# Mutating a minibinder against a Rhizobium DUF982 protein

The target was a DUF982 domain-containing protein from Rhizobium.

Target sequence: MAHQPWNETITIESRQIGTYVTIDSTERAAHYMLQDWPGEESGETIETAKRVVLDAYKGNASIQSARSAFIAAAQEAGILFFETS

Starting binder sequence: SEEEERERARLMEEIKELKRELYQRQAKRHGYTPADIDRAVEGLAEALRAFVAGGGTPAELRQTKEQAERRLRAQ

This is the structural model for those sequences.
Amino acid sequence: MAHQPWNETITIESRQIGTYVTIDSTERAAHYMLQDWPGEESGETIETAKRVVLDAYKGNASIQSARSAFIAAAQEAGILFFETS
Amino acid sequence: SEEEERERARLMEEIKELKRELYQRQAKRHGYTPADIDRAVEGLAEALRAFVAGGGTPAELRQTKEQAERRLRAQ
């Protein structure tokens, strides 16, 4: 299981309202989507994001694809705070 | 510039008001007390201040405001 850091991080609101977390790697993205997702856990966008992020973790998709899919899911869930840094 | 600083301050206040309203509308379903909501708005304020201190732009803050507005209309 390779660690895949992201050069451009994402900040989201966590399941605990008013608490913000930085997603700086594919592993952290997968962790939050699978174990601690604050929004609706079913739907085409979140399921696609889970698949793409897990594929990237396995080396079967690009980090850029994983980040983009995660952003789409976070936007749909209304938890995306910022896409920068 | 001073204009950008005032715009950032205005946007931060607007975001806090919108998010407080969102938390209030969710309170019955999720069991948020008024104290929970106050703490959440304080956490948001701190996150916004850190973002601005790190060079966050008015355009980025406008995007956050627009996301909150869309969520309110969806509820």
């Amino acid at each position: 299981m390779a660690h895949q850091p992201w050069n451009e991080t994402i900040t989201i609101e966590s399941r605990q309202i008013g608490t913000y977390v930085t997603i700086d790697s594919t592993e952290r993205a997968a962790h939050y989507m699978l174990q601690d997702w604050p929004g609706e856990e079913s739907g085409e966008t979140i399921e696609t994001a889970k698949r793409v992020v897990l594929d990237a973790y396995k080396g079967n998709a690009s980090i850029q694809s994983a980040r983009s899919a995660f952003i789409a899911a976070a936007q749909e869930a209304g938890i995306l705070f910022f896409e920068t840094s | 510039s001073e204009e950008e600083e005032r715009e950032r301050a205005r946007l931060m206040e607007e975001i806090k008001e919108l998010k407080r309203e969102l938390y209030q509308r969710q309170a019955k379903r999720h069991g948020y007390t008024p104290a929970d909501i106050d703490r959440a708005v304080e956490g948001l304020a701190e996150a916004l201040r850190a973002f601005v201190a790190g060079g966050g732009t008015p355009a980025e803050l406008r995007q956050t405001k627009e996301q909150a507005e869309r969520r309110l209309r969806a509820q």

All structures and binding effects described here were computed, not measured.

## Variant 1

Tyr23→Thr with Ala47→Tyr was predicted to reduce affinity relative to the parent (the best binder so far, here the starting design), so both mutations were dropped. In binder helix 1, Tyr23 had hydrogen-bonded to target Glu13 and packed against Ile17; the shorter threonine held neither. In helix 2, Tyr47 gained target Thr11 and traded Phe81 for Phe82 as the binder shifted.

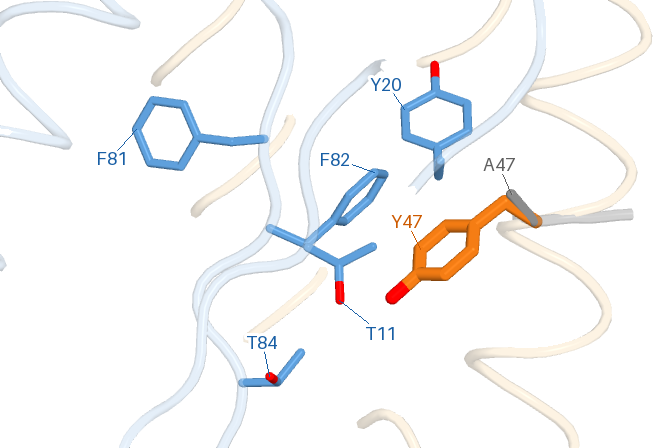
Ala47→Tyr near target Thr11, Tyr20, Phe81 and Phe82, with the old side chain gray, the new one orange and target residues blue. Only one of the repeated predictions is pictured each time, with dashes for its possible hydrogen bonds; the text follows the consensus of the predictions, so the two can differ.

## Variant 2

Tyr23→Arg with Thr64→Tyr gave a worse predicted binder and was discarded. Arg23 formed a salt bridge with target Glu13 but lost Ile17. In helix 3, Tyr64 still touched target Phe81 but lacked threonine's backbone hydrogen bond there and its packing against Phe82. Either loss could have mattered.

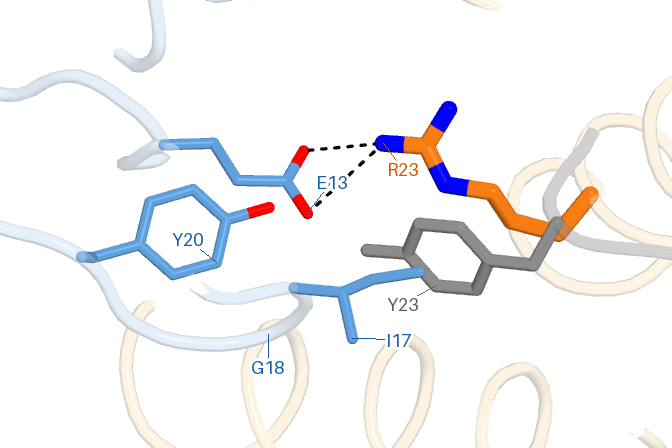
Tyr23→Arg beside target Glu13, Ile17, Gly18 and Tyr20.

## Variant 3

When Gln67→Glu was introduced, modelled binding stayed about the same, and the parent remained. The helix 3 glutamine had packed against target Gly78 and Leu80 and hydrogen-bonded to the Leu80 backbone. Glutamate only grazed Gln75, suggesting that those contacts were dispensable.

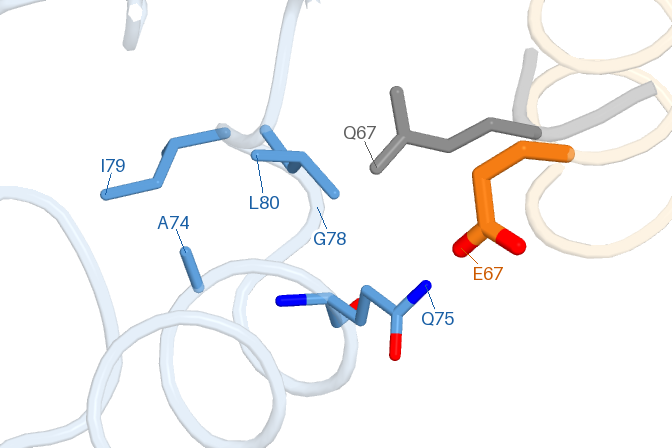
Gln67→Glu near target Gln75, Gly78 and Leu80.

## Variant 4

After Ala47→Phe and Gln67→Ile, predicted binding moved neither up nor down, leaving the parent in place. Phe47 added target Thr11 to alanine's contacts with Tyr20 and Phe81, while Ile67 retained only packing against Leu80. Binder Gln63 gained a backbone hydrogen bond to target Glu83, but packing lost elsewhere may have offset the gains.

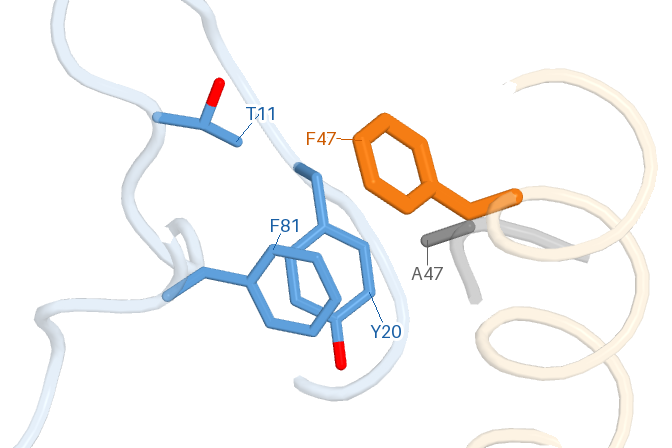
Ala47→Phe beside target Thr11, Tyr20 and Phe81.

## Variant 5

Leu44→Met with Gln67→Leu made predicted binding neither tighter nor looser, and neither mutation was kept. The flexible methionine in helix 2 reached target Tyr20 as well as Phe81. Leu67 lay against target Leu80 without glutamine's hydrogen bond, again suggesting that this bond was optional.

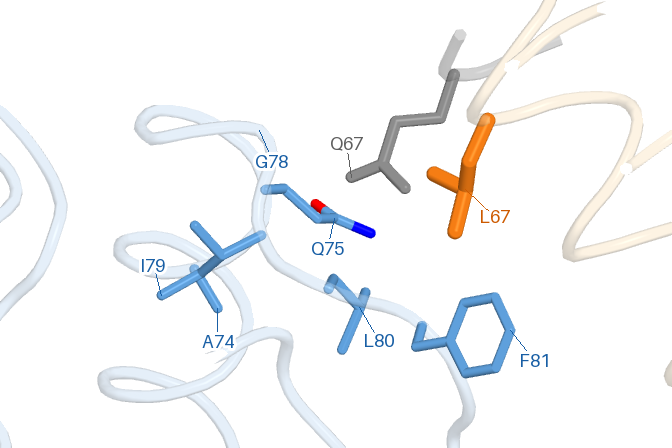
Gln67→Leu near target Gly78, Leu80 and Phe81.

## Variant 6

The predicted effect of Glu60→Ala with Leu61→Arg was that binding got much weaker, so the pair was rejected. Both helix 3 residues had packed against target Phe82. Ala60 still did, but Arg61 found no stable partner, and binder Thr64 lost its hold on target Phe81 and Phe82. A charge replacing leucine may have disrupted this hydrophobic patch, though it was not tested alone.

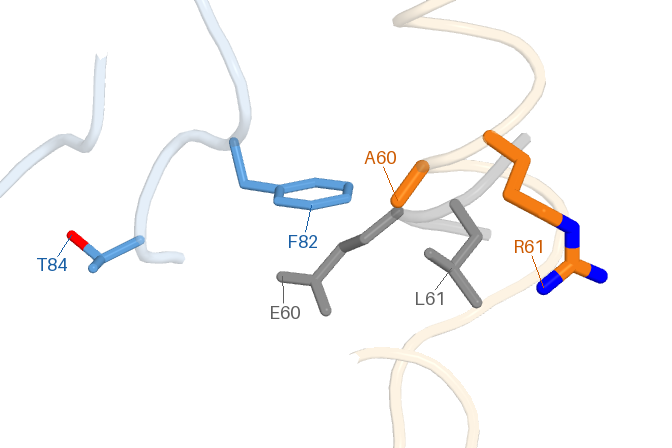
Glu60→Ala and Leu61→Arg near target Phe82 and Thr84.

## Variant 7

Leu48→Phe was predicted to reduce affinity and was dropped. The helix 2 position still packed against target Phe81, but binder Leu61 and Thr64 lost contact with target Phe82. The larger ring may have crowded its neighbors.

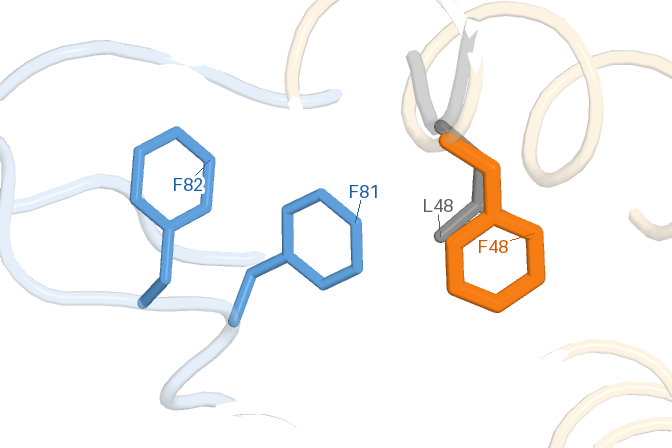
Leu48→Phe beside target Phe81 and Phe82.

## Variant 8

Ala40→Phe with Glu60→Met produced a far worse predicted binder and was discarded. In the parent, Ala40 of helix 2 touched target Ile17, and Glu60 touched target Phe82. The variant could not be placed reliably on the target, so new contacts could not explain the result.

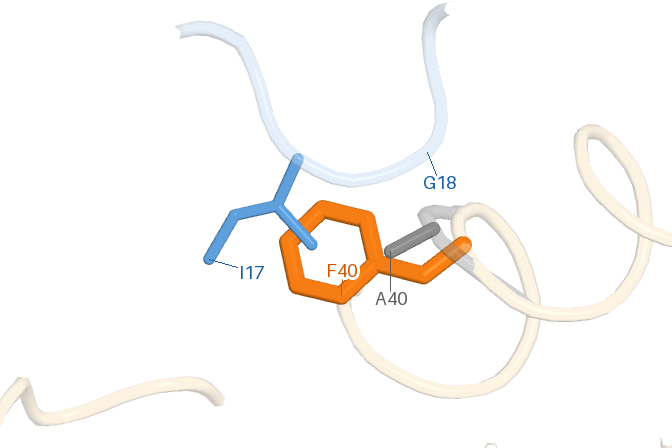
Ala40→Phe near target Ile17 and Gly18.

## Variant 9

With Tyr32→Asn, modelled binding weakened, and tyrosine stayed. This binder loop position still touched target Ile17, but a small polar amide probably covered that hydrophobic side chain less well than a ring. Binder Thr64 also lost packing against target Phe81.

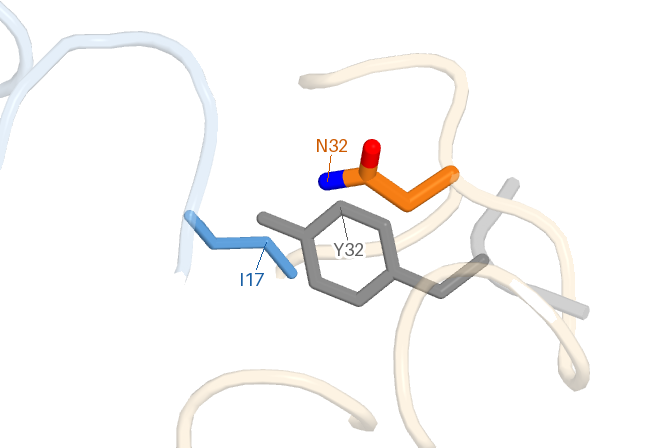
Tyr32→Asn beside target Ile17.

## Variant 10

After Phe51→His and Gln67→Ile, predicted binding moved upward, and this variant became the parent. His51 in helix 2 preserved phenylalanine's contact with target Phe82. Ile67 gave up glutamine's hydrogen bond but offered a hydrophobic partner to target Leu80. The contacts did not clearly explain the gain, and neither mutation was tested alone.

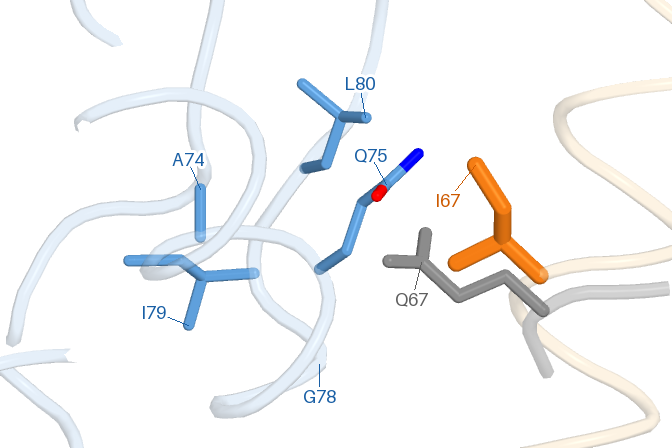
Gln67→Ile near target Gly78, Ile79 and Leu80.

## Variant 11

Leu44→Lys with Ala47→Phe made modelled binding far looser, and both were rejected. The original residues had packed against target Tyr20 and Phe81, whereas the variant had no dependable bound arrangement. Since Phe47 had been tolerated in variant 4, albeit in another background, burying a lysine against these rings seemed the likelier problem.

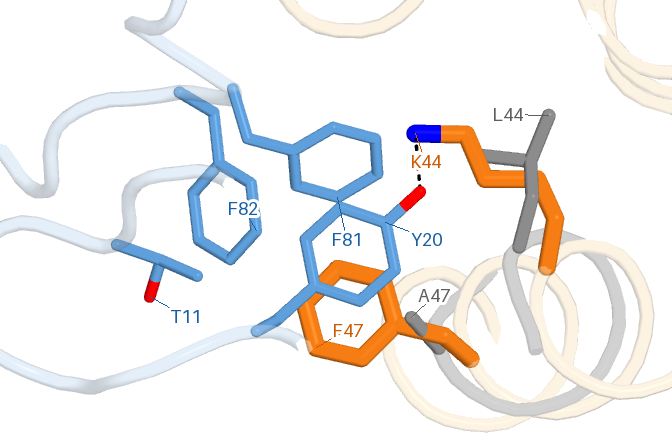
Leu44→Lys and Ala47→Phe near target Thr11, Tyr20, Phe81 and Phe82.

## Variant 12

The expected effect of Tyr32→Trp was that binding got neither stronger nor weaker, so tyrosine remained. Tryptophan also packed against target Ile17, suggesting that either broad aromatic ring could serve.

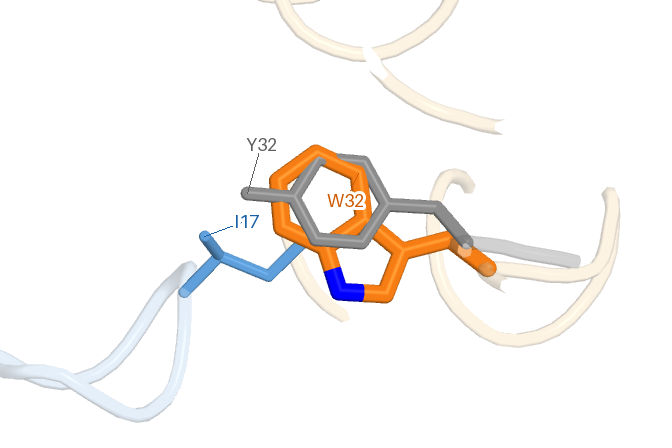
Tyr32→Trp beside target Ile17.

## Variant 13

Lys19→Met was predicted to enhance affinity and was carried forward. The helix 1 lysine had formed a salt bridge with target Glu13; methionine instead packed against Leu80. Binder Thr64 also gained contact with target Leu80, while binder Ala47 switched from target Phe81 to Phe82. Covering the hydrophobic leucine was apparently worth more than the salt bridge.

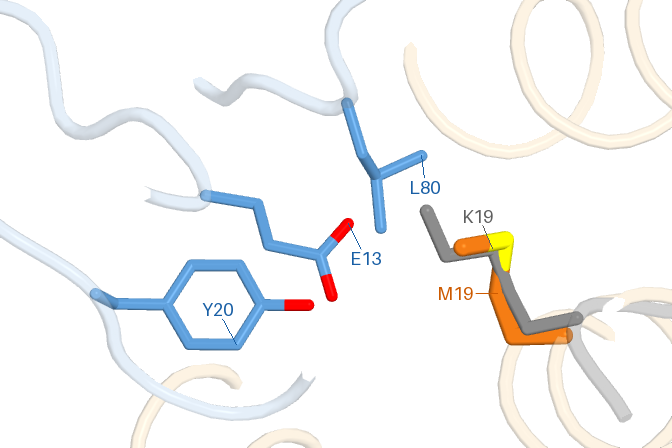
Lys19→Met near target Glu13, Tyr20 and Leu80.

## Variant 14

Tyr32→Val yielded a much worse predicted binder and was dropped. Valine scarcely reached target Ile17, and binder Tyr23 lost its hydrogen bond to target Glu13. Alongside the asparagine and tryptophan results, this suggested that position 32 needed size as well as hydrophobicity.

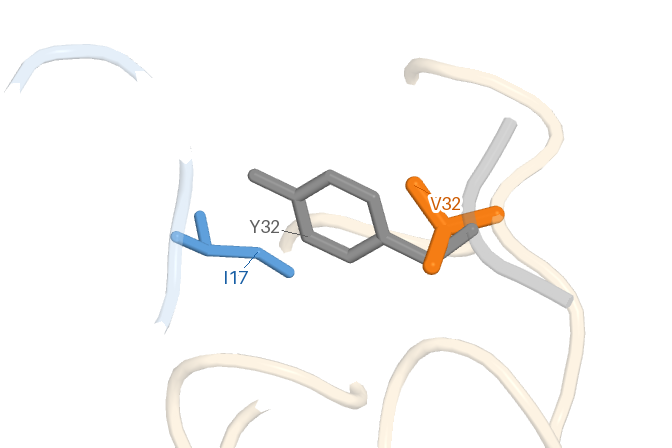
Tyr32→Val beside target Ile17.

## Variant 15

When Gly43→Ser was introduced, modelled binding weakened sharply, so glycine stayed. This helix 2 glycine had only brushed target Gly18 and Tyr20, while serine packed against Gly18. The helix may have approached too closely there to accommodate even a small side chain.

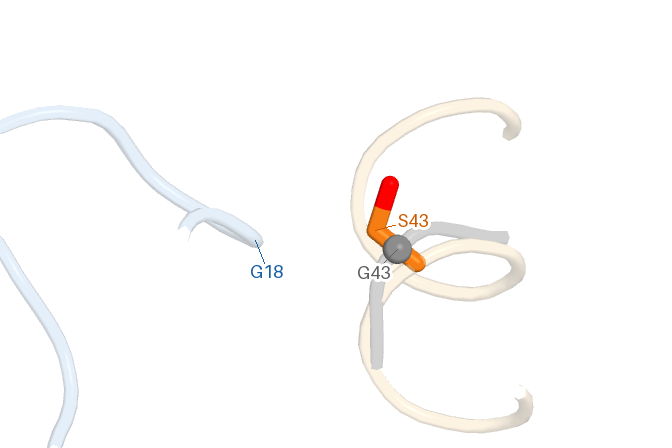
Gly43→Ser beside target Gly18.

## Variant 16

After Ala68→His, predicted binding moved far downward, and the mutation was rejected. The helix 3 alanine had only grazed target Leu80, whereas histidine hydrogen-bonded to its backbone. However, binder Met19 lost its contact with that leucine, and packing around target Phe81 and Phe82 rearranged. The added bulk probably cost more than the bond supplied.

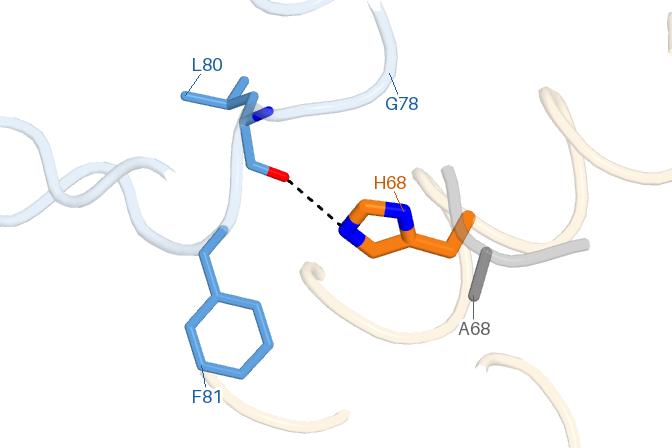
Ala68→His near target Gly78, Leu80 and Phe81.

## Variant 17

Arg70→Ala with Arg71→Phe made predicted binding tighter, and this variant became the parent. Position 70 in helix 3 had no lasting target contact before or after. Arg71 had formed a salt bridge with target Glu13 and a hydrogen bond to the Gly78 backbone; phenylalanine instead lay across Gln75, Gly78, Ile79 and Leu80. That broader packing plausibly explained the gain, although the mutations were not separated.

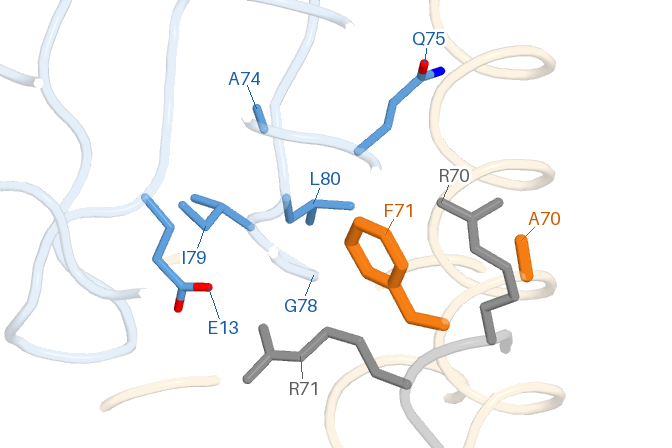
Arg70→Ala and Arg71→Phe near target Glu13, Gln75, Gly78, Ile79 and Leu80.

## Variant 18

The computed effect of Glu3→Ala with Glu66→Arg was essentially unchanged binding, and the parent stood. These positions, in helices 1 and 3, made no persistent target contact before or after, which probably explained why their charges mattered little.

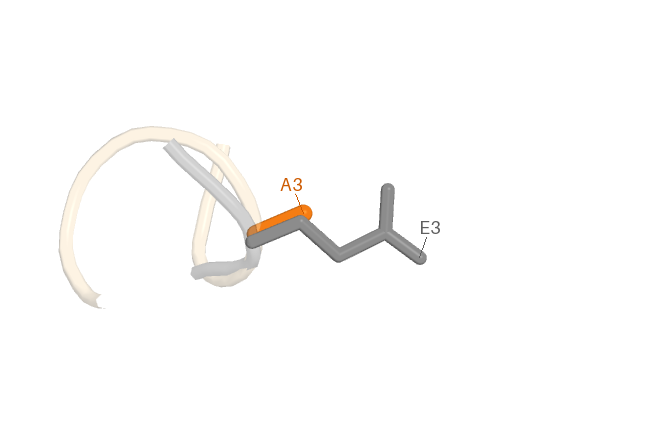
Glu3→Ala, with no target residue close enough to be drawn.

## The final design

Variant 17 was the best overall, carrying Lys19→Met, Phe51→His, Gln67→Ile, Arg70→Ala and Arg71→Phe. It was predicted to bind far better than the starting design, with a confidently modelled interface.

Final binder sequence: SEEEERERARLMEEIKELMRELYQRQAKRHGYTPADIDRAVEGLAEALRAHVAGGGTPAELRQTKEIAEAFLRAQ

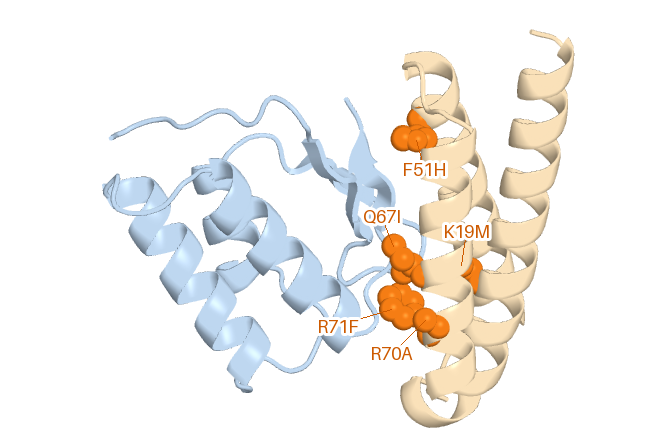
The whole final complex, with the target pale blue, the binder pale orange and side chains that differ from the start shown as orange spheres.

## What the predictions favored

Around target Leu80, the predictions favored hydrophobic side chains: binder Met19, Ile67 and Phe71, of which only Met19 was tested alone. At target Tyr20, Phe81 and Phe82, they favored close packing from binder Leu44, Ala47, Leu48 and His51, with Thr64 hydrogen-bonding to the Phe81 backbone. At target Ile17, they favored a large aromatic residue at binder position 32, alongside Ala40 and Tyr23, which also hydrogen-bonded to target Glu13.

The predictions disfavored added bulk at binder Gly43, Leu48 and Ala68, and smaller residues at position 32. Paired mutations also cautioned against replacing Tyr23 or putting a positive charge at Leu44 or Leu61. Overall, covering the target's hydrophobic surface without crowding it appeared to matter more than adding salt bridges or hydrogen bonds.